Q: How does a small helical protein grip a greasy surface bordered by charges? It must cover the hydrocarbon without stranding polar groups away from water. Here the target is YwnA, an HTH-type transcriptional regulator from Bacteroidota.

The target sequence is MVKSRFAIATHILTVLAHIKDGWVSSDLIAKSLNINPVLVRKEISNLKRNNLIICKEGKGGGSKLALPTSKITLGDIFNTIKENHVFAFAKNEPCPECYVGNQIKECLTPIFENVDQAVFNELNKTSLKEFSNNFCMEKDSKKIMN

The starting 65-residue minibinder is GMSSKEKQIARLESVISLLEEMLEELDEMEEKADEEDREIIEEIEDSLEYKITILEDLIDMLEEQ

Co-folded model of the target and the binder:
């Protein structure tokens, strides 16, 4: 079952990728996720702030993708999450009396400083188009509507 | 040949494996560290574990199809 903010955001965008015409209500998205609509609306607000979706207020409103599915990556989604932690290792000065051997620390420090970038770079290889194609459009649409 | 879904899962599992290897190396460093360095190492480990969790969530989504 989908629980993390990242998985919720990814699922929202997958739903929007499959419903190409019109605006999709947050209630429909919440039904698809089987998750509290409050959490869905919170994440929709975040995705809007990060320019991955656009929203229309009022009757007949909702959300839709701001970009084609080929121009959105799992890396882009990763970057929108507030809990996306930047390593503090380089910003929190290393203890000057660190017990770890100097050579080991020097070899590992660049890797640790770049872990978020490494994860992003790998996620950036998978587009929303590629990811969303794993889900059957007609079956998923009927499930989502029910 | 591997399906697109299987290729996506393999790609995600490869990243998880690298992160798990980094956690093992950090665990060894933690055994030698003083208290301040240990706290820094624990913060890095928490960050890596969070990333593994999000990658596993994506794999779960793909496998539920």
């Amino acid at each position: 079952m989908v629980k993390s903010r990242f998985a919720i955001a990814t699922h929202i965008l997958t739903v929007l990728a499959h419903i190409k015409d019109g605006w999709v209500s947050s209630d429909l998205i919440a039904k698809s996720l089987n998750i509290n609509p409050v959490l869905v609306r919170k994440e929709i607000s975040n995705l809007k702030r990060n320019n991955l979706i656009i929203c229309k207020e009022g009757k007949g409103g909702g959300s839709k993708l701001a970009l084609p599915t080929s121009k959105i990556t799992l890396g882009d989604i990763f970057n929108t999450i507030k809990e996306n932690h930047v390593f503090a290792f380089a910003k929190n000065e290393p203890c000057p009396e660190c017990y770890v051997g100097n050579q080991i620390k020097e070899c590992l420090t660049p890797i640790f400083e770049n872990v978020d970038q490494a994860v992003f770079n790998e996620l950036n290889k998978t587009s929303l188009k590629e990811f969303s194609n794993n889900f059957c459009m007609e079956k998923d649409s009927k499930k989502i509507m029910n | 040949g591997m399906s697109s879904k299987e290729k996506q899962i393999a790609r995600l599992e490869s990243v998880i494996s690298l992160l798990e290897e980094m956690l093992e190396e950090l665990d060894e460093m933690e055994e030698k560290a003083d208290e301040e360095d240990r706290e820094i190492i624990e913060e890095i480990e928490d960050s890596l574990e969070y990333k593994i969790t999000i990658l596993e969530d994506l794999i779960d989504m793909l496998e539920e199809q």

A: The binder lays two helices across that surface. All structures and binding outcomes here are computed, not measured. Mutations are in the binder, and each mutant is compared with the baseline, the best design so far.

Q: How do histidine in place of Arg11 and leucine in place of Gln65 affect recognition?

A: Arg11 touches target Lys125, hydrogen-bonds to Thr126 and salt-bridges to Glu130; Gln65 meets target Phe135. Predicted recognition suffers, and no reliable pose emerges. Shorter, mostly neutral histidine probably cannot replace the salt bridge, though either mutation could be responsible.

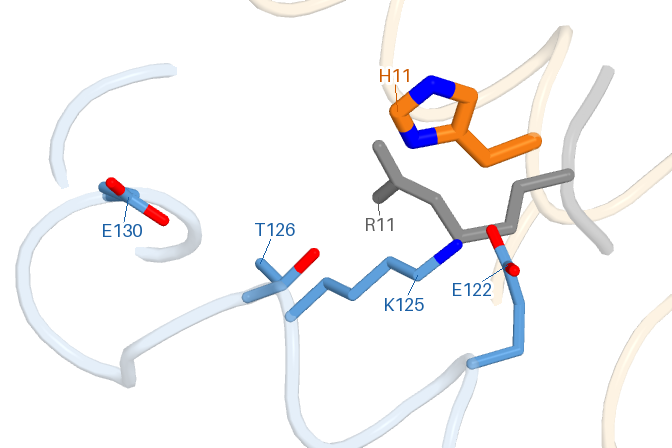
Histidine in place of Arg11 near target Thr126 and Glu130, with old side chains gray, new orange and target residues blue. Dashes in these pictures mark polar contacts in a single prediction; the text counts only contacts that most of the models share.

Q: Do lysine in place of Gln8 and tyrosine in place of Asp57 improve affinity?

A: Gln8 hydrogen-bonds to target Asn134 and the Glu130 backbone, Asp57 to target Ser4. Predicted affinity drops, leaving the pose uncertain. Disrupting either polar attachment might explain it.

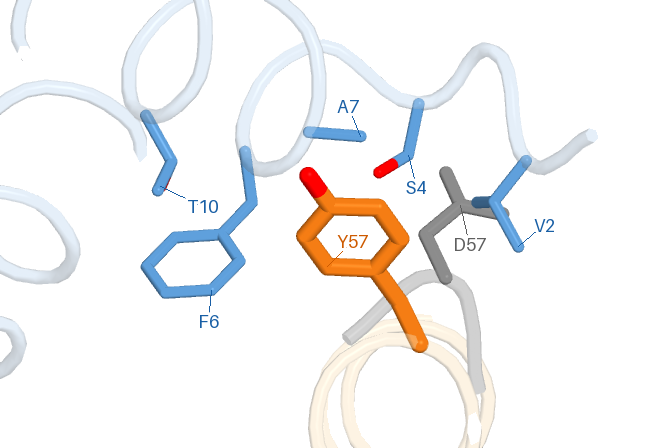
Tyrosine in place of Asp57, near target Ser4, Phe6 and Ala7.

Q: Characterise the effect of tyrosine in place of Lys51.

A: Lys51, in the second helix, touches target Val115 and salt-bridges to Asp116. The prediction is favourable, and this mutant becomes the baseline. Tyrosine keeps Val115, adds Phe78 and hydrogen-bonds to His85 and Asp116. Its ring and hydroxyl seem suited to a spot that is both greasy and polar.

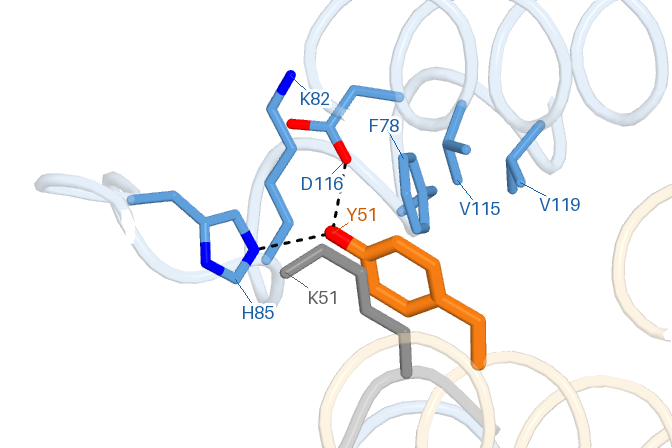
Tyrosine in place of Lys51, near target Phe78, His85 and Asp116.

Q: With isoleucine in place of both Leu18 and Met61, is affinity lost or gained?

A: Leu18 grazes target Ala118; Met61 lies against target Thr10, His11, Phe131 and Phe135. The model predicts a loss. Ile18 has no lasting contact, and Ile61 trades Thr10 for Ala7. Flexible methionine may fit better than a branched residue.

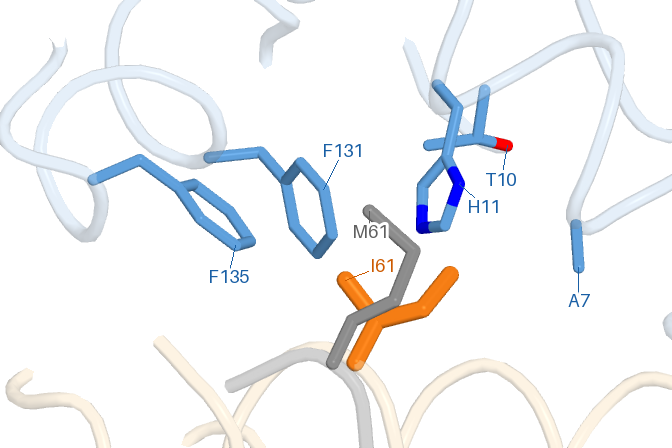
Isoleucine in place of Met61, near target Thr10, His11 and Phe131.

Q: Is binding impaired by phenylalanine in place of Ile41?

A: Ile41 only brushes target Leu108. Predicted binding is preserved, and the baseline stands. The ring finds no consistent partner, so its bulk apparently adds nothing.

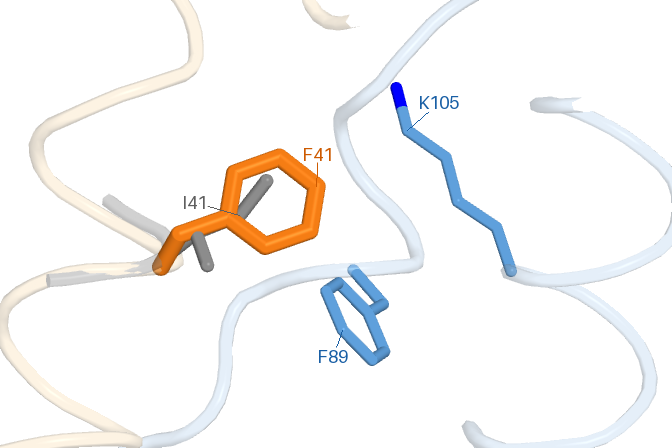
Phenylalanine in place of Ile41, near target Phe89 and Lys105, with the old binder overlaid on the new pose.

Q: With histidine in place of Leu26 and alanine in place of Leu62, does binding go down?

A: Leu26 skims target Leu108; Leu62 rests on target Phe131 and Asn134. Yes, predicted binding falls. His26 still skims Leu108, while Ala62 hardly reaches its neighbours, suggesting lost hydrophobic cover.

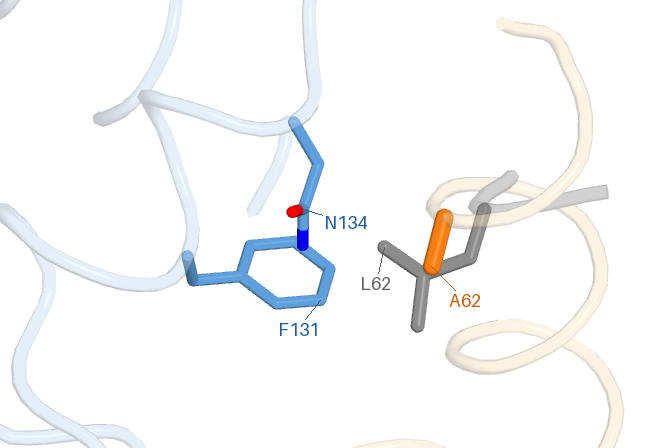
Alanine in place of Leu62, near target Phe131 and Asn134.

Q: How does valine in place of Leu62, alone, affect recognition?

A: The leucine again starts against target Phe131 and Asn134. Predicted recognition suffers. Valine keeps only Phe131, so leucine's extra reach probably matters near this helix's end.

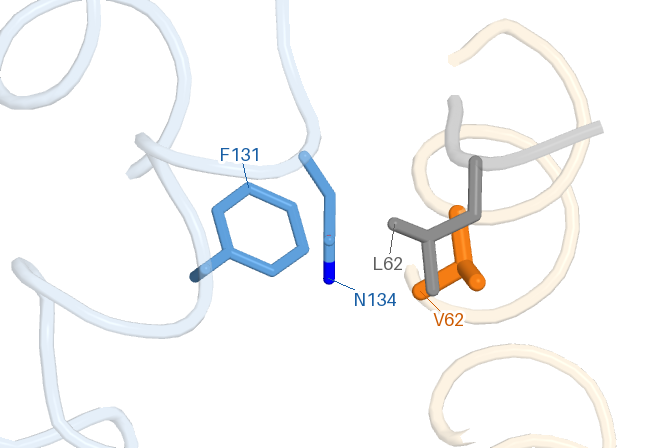
Valine in place of Leu62, near target Phe131 and Asn134.

Q: Do phenylalanine in place of Lys5 and serine in place of Glu43 improve affinity?

A: Lys5 grazes target Asn134; Glu43 touches target Ala88. No, computed affinity drops. Phe5 settles against Asn134 and Ser43 brushes His85, but the binder shifts. Its Gln8 and Arg11 lose hydrogen bonds to target Asn134 and Thr126, a plausible cost.

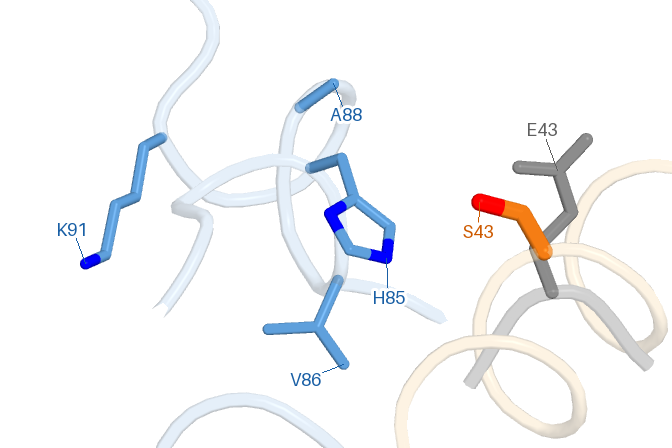
Serine in place of Glu43, near target His85 and Ala88.

Q: Characterise tyrosine in place of Ile40 with aspartate in place of Glu43.

A: Ile40 contacts target Phe89 and Ile104; Glu43 meets target Ala88. The prediction is neutral, so neither is kept. Tyr40 moves to Lys105 and Leu108, and Asp43 loses touch. This edge seems to accept alternative packing.

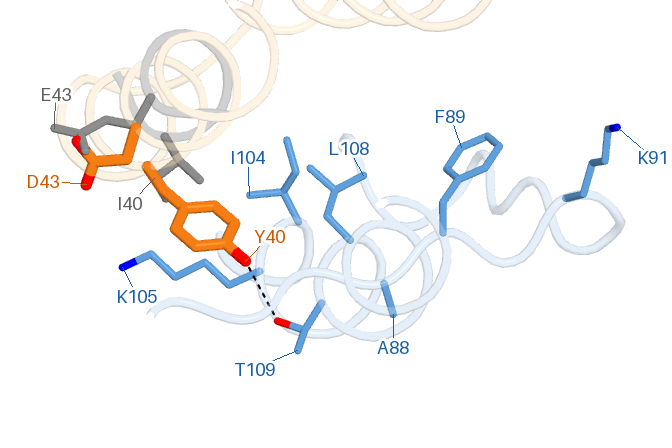
Tyrosine and aspartate in place of Ile40 and Glu43, near target Ala88, Lys105 and Leu108.

Q: Does lysine in place of Glu39 lose or gain affinity?

A: Glu39 has no regular target partner. Neither gain nor loss is predicted, and the baseline stays. Lysine also finds none, so the reversed charge probably faces water.

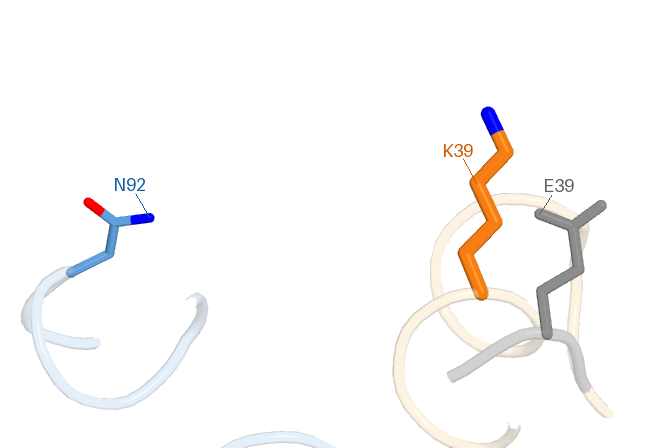
Lysine in place of Glu39, with target Asn92.

Q: Is binding impaired by glutamate in place of Asp37 and valine in place of Ile41?

A: Asp37 touches target Ile104; Ile41 brushes target Leu108. Modelled binding is preserved, without displacing the baseline. Glu37 keeps Ile104, and Val41 gives up a contact that was probably too faint to matter.

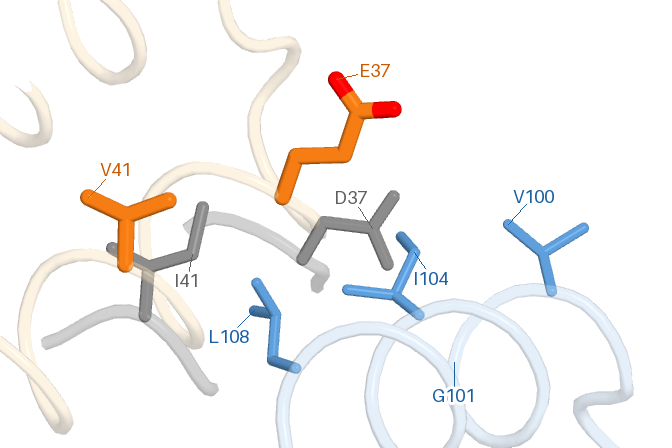
Glutamate and valine in place of Asp37 and Ile41, near target Ile104 and Leu108.

Q: With leucine in place of Gln8 and tryptophan in place of Leu58, does binding go down?

A: Gln8 touches target Thr126 and Glu130 and hydrogen-bonds to Asn134; Leu58 sits against target Phe6, Thr10 and Phe131. Predicted binding falls sharply, with no trustworthy pose. Leucine's side chain cannot hydrogen-bond, and tryptophan may be too large.

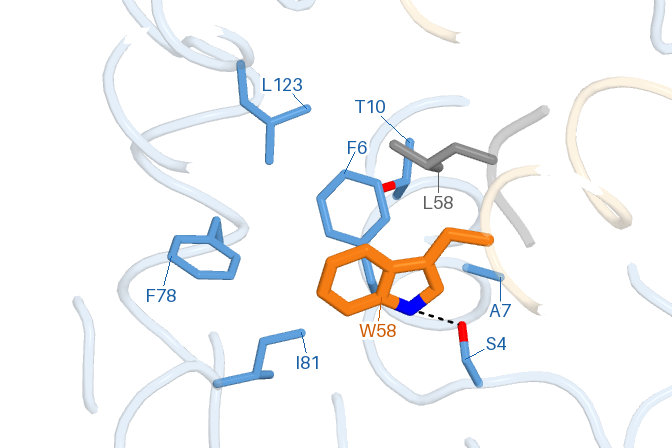
Tryptophan in place of Leu58, near target Phe6, Thr10 and Phe78.

Q: How do glutamine in place of Arg11 and arginine in place of Ile40 affect recognition?

A: Arg11 bonds to target Thr126 and Glu130; Ile40 contacts target Phe89 and Ile104. Predicted recognition suffers badly, and the placement is unreliable. Losing Arg11's charge is again a suspect, but so is putting a charge among greasy residues near target Lys105.

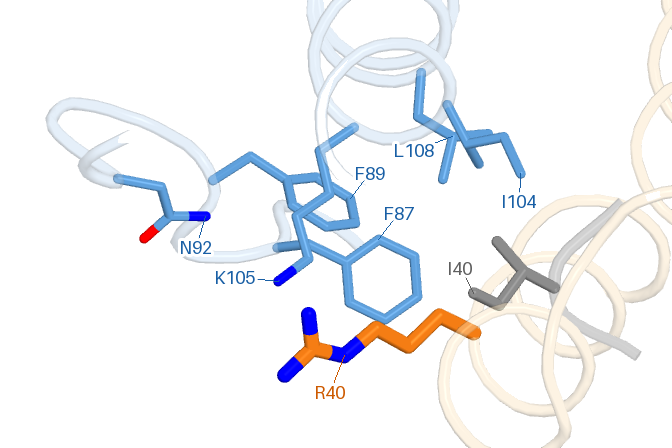
Arginine in place of Ile40, near target Phe89, Ile104 and Lys105.

Q: Do proline in place of Glu39 and serine in place of Ile40 improve affinity?

A: Glu39 lacks a target partner; Ile40 meets target Phe89 and Ile104. Predicted affinity is steady, and the baseline remains. Neither newcomer holds a contact, so Ile40's packing looks dispensable. Proline may be tolerated because it falls early in the helix.

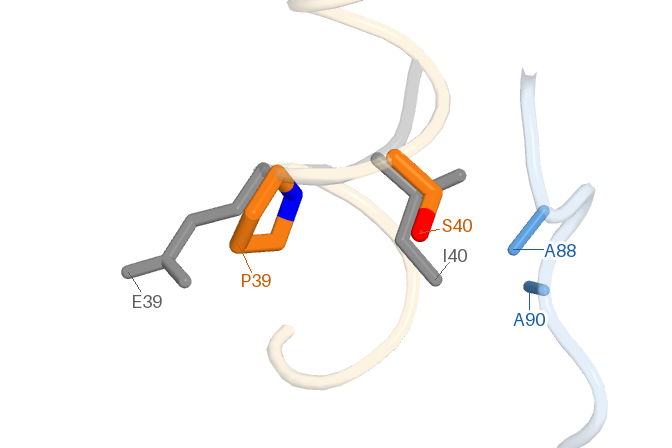
Proline and serine in place of Glu39 and Ile40, near target Ala88 and Ala90, with the old binder overlaid on the new pose.

Q: Characterise tyrosine in place of Val15 with leucine in place of Tyr51.

A: Val15 touches target Val119 and Glu122; Tyr51 packs against target Phe78 and Val115 and hydrogen-bonds to His85 and Asp116. The prediction is unfavourable. The pose shifts, with Tyr15 on Ala118 and Glu122, and Leu51 on Phe78, Val86 and Val119. The missing hydroxyl at 51 or added bulk at 15 could be responsible.

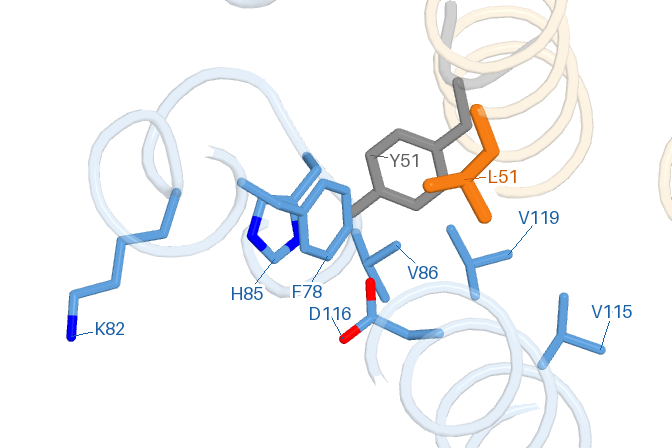
Leucine in place of Tyr51, near target Phe78, Val86 and Asp116.

Q: With leucine in place of Met61 and phenylalanine in place of Leu62, is affinity lost or gained?

A: Both original residues touch target Phe131; Met61 also reaches Thr10, His11 and Phe135, and Leu62 reaches Asn134. A large loss is predicted, without a dependable pose. Both replacements are hydrophobic, so shape probably matters here.

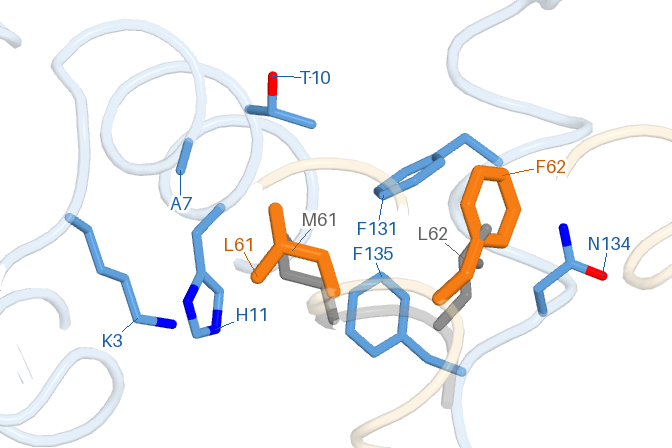
Leucine and phenylalanine in place of Met61 and Leu62, near target His11, Phe131 and Asn134.

Q: Is binding impaired by serine in place of Leu12 and phenylalanine in place of Met22?

A: Leu12 grazes target Leu123; Met22 rests on target Val115. Predicted binding is enhanced, and both enter the baseline. Ser12 brushes Glu122, Phe22 keeps Val115, and binder Leu26 now packs against target Leu108. The ring may cover this greasy stretch better, though the contacts do not clearly explain the gain.

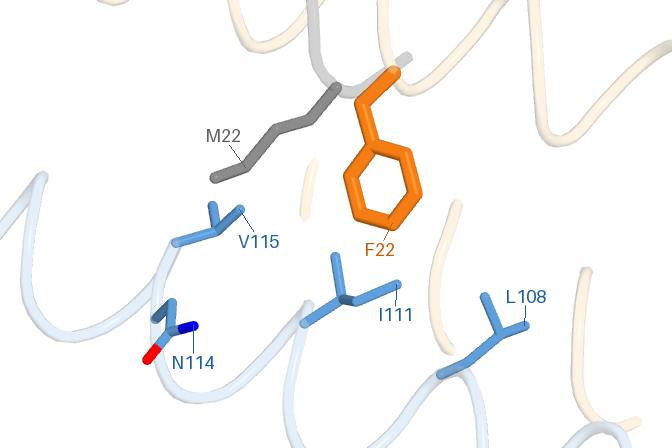
Phenylalanine in place of Met22, near target Leu108, Ile111 and Val115.

Q: With valine in place of Ser47 and phenylalanine in place of Leu58, does binding go down?

A: Ser47 hydrogen-bonds to target His85 and touches Phe112; Leu58 now meets target Leu74 and Phe131. No, predicted binding rises, and both are carried forward. Val47 keeps Phe112 without the hydrogen bond, while Phe58 adds Leu123. Fuller hydrophobic packing at either position could explain it.

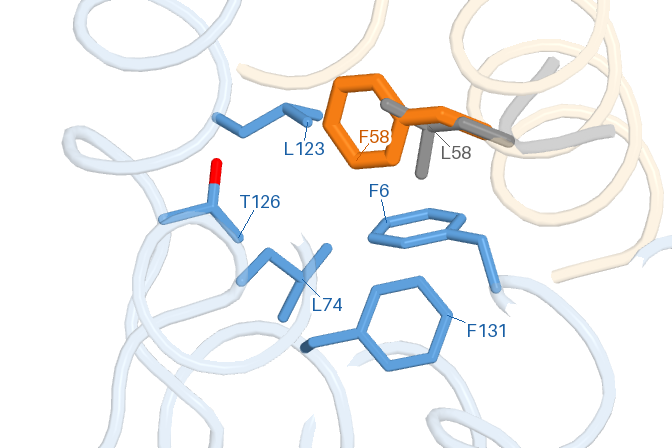
Phenylalanine in place of Leu58, near target Leu74, Leu123 and Phe131.

Q: How do leucine in place of Val15 and glycine in place of Ile44 affect recognition?

A: Val15 contacts target Ala118, Val119 and Glu122; Ile44 contacts target Phe87 and Leu108. Predicted recognition improves, giving a new baseline. Leu15 keeps Ala118 and Val119, while Gly44 only skims Phe87 and Phe112. Binder Leu26 gains target Phe112, and binder Gln65 hydrogen-bonds to target Asn134. Removing bulk may let the helices settle differently, but neither mutation is tested alone.

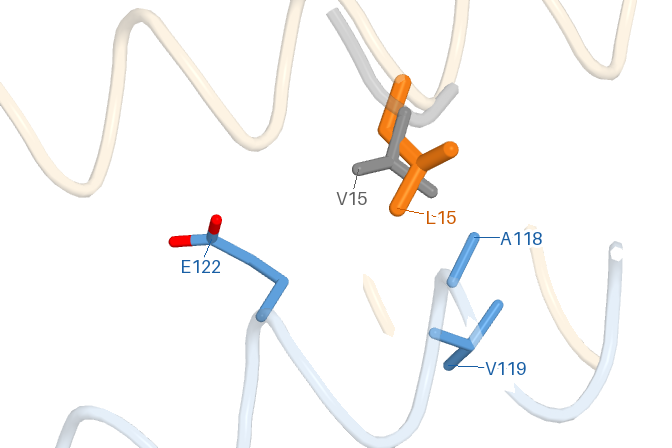
Leucine in place of Val15, near target Ala118, Val119 and Glu122.

Q: Which design is best overall?

A: That last mutant, predicted with a confident interface to bind far better than the start. It carries Ser12, Leu15, Phe22, Gly44, Val47, Tyr51 and Phe58.

Its sequence is GMSSKEKQIARSESLISLLEEFLEELDEMEEKADEEDREIIEEGEDVLEYYITILEDFIDMLEEQ

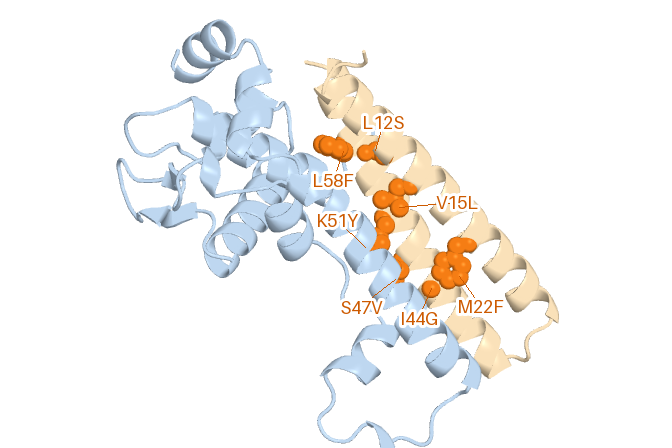
The final complex, target pale blue and binder pale orange, with changed side chains as orange spheres.

Q: What does this target want from a binder?

A: The predictions favour a fitted hydrophobic centre: binder Leu15, Phe22, Leu26 and Val47 along the target stretch from Leu108 to Val119, and Phe58 against target Leu74 and Leu123. Tyr51 has the clearest individual support, pairing a ring on target Phe78 with a hydrogen bond to Asp116. Flexible Met61 and full-length Leu62 suit the patch around target Phe131.

At the rim, they favour keeping binder Gln8, Arg11 and Asp57, which finally bond to target Thr126, Glu122 and Ser4 respectively. Binder positions 37 and 39 to 41 tolerate several changes without predicted gain. They disfavour shortening Leu62 and, on paired mutations only, branching at 61, phenylalanine at 62, tryptophan at 58, arginine at 40 and replacing those polar anchors.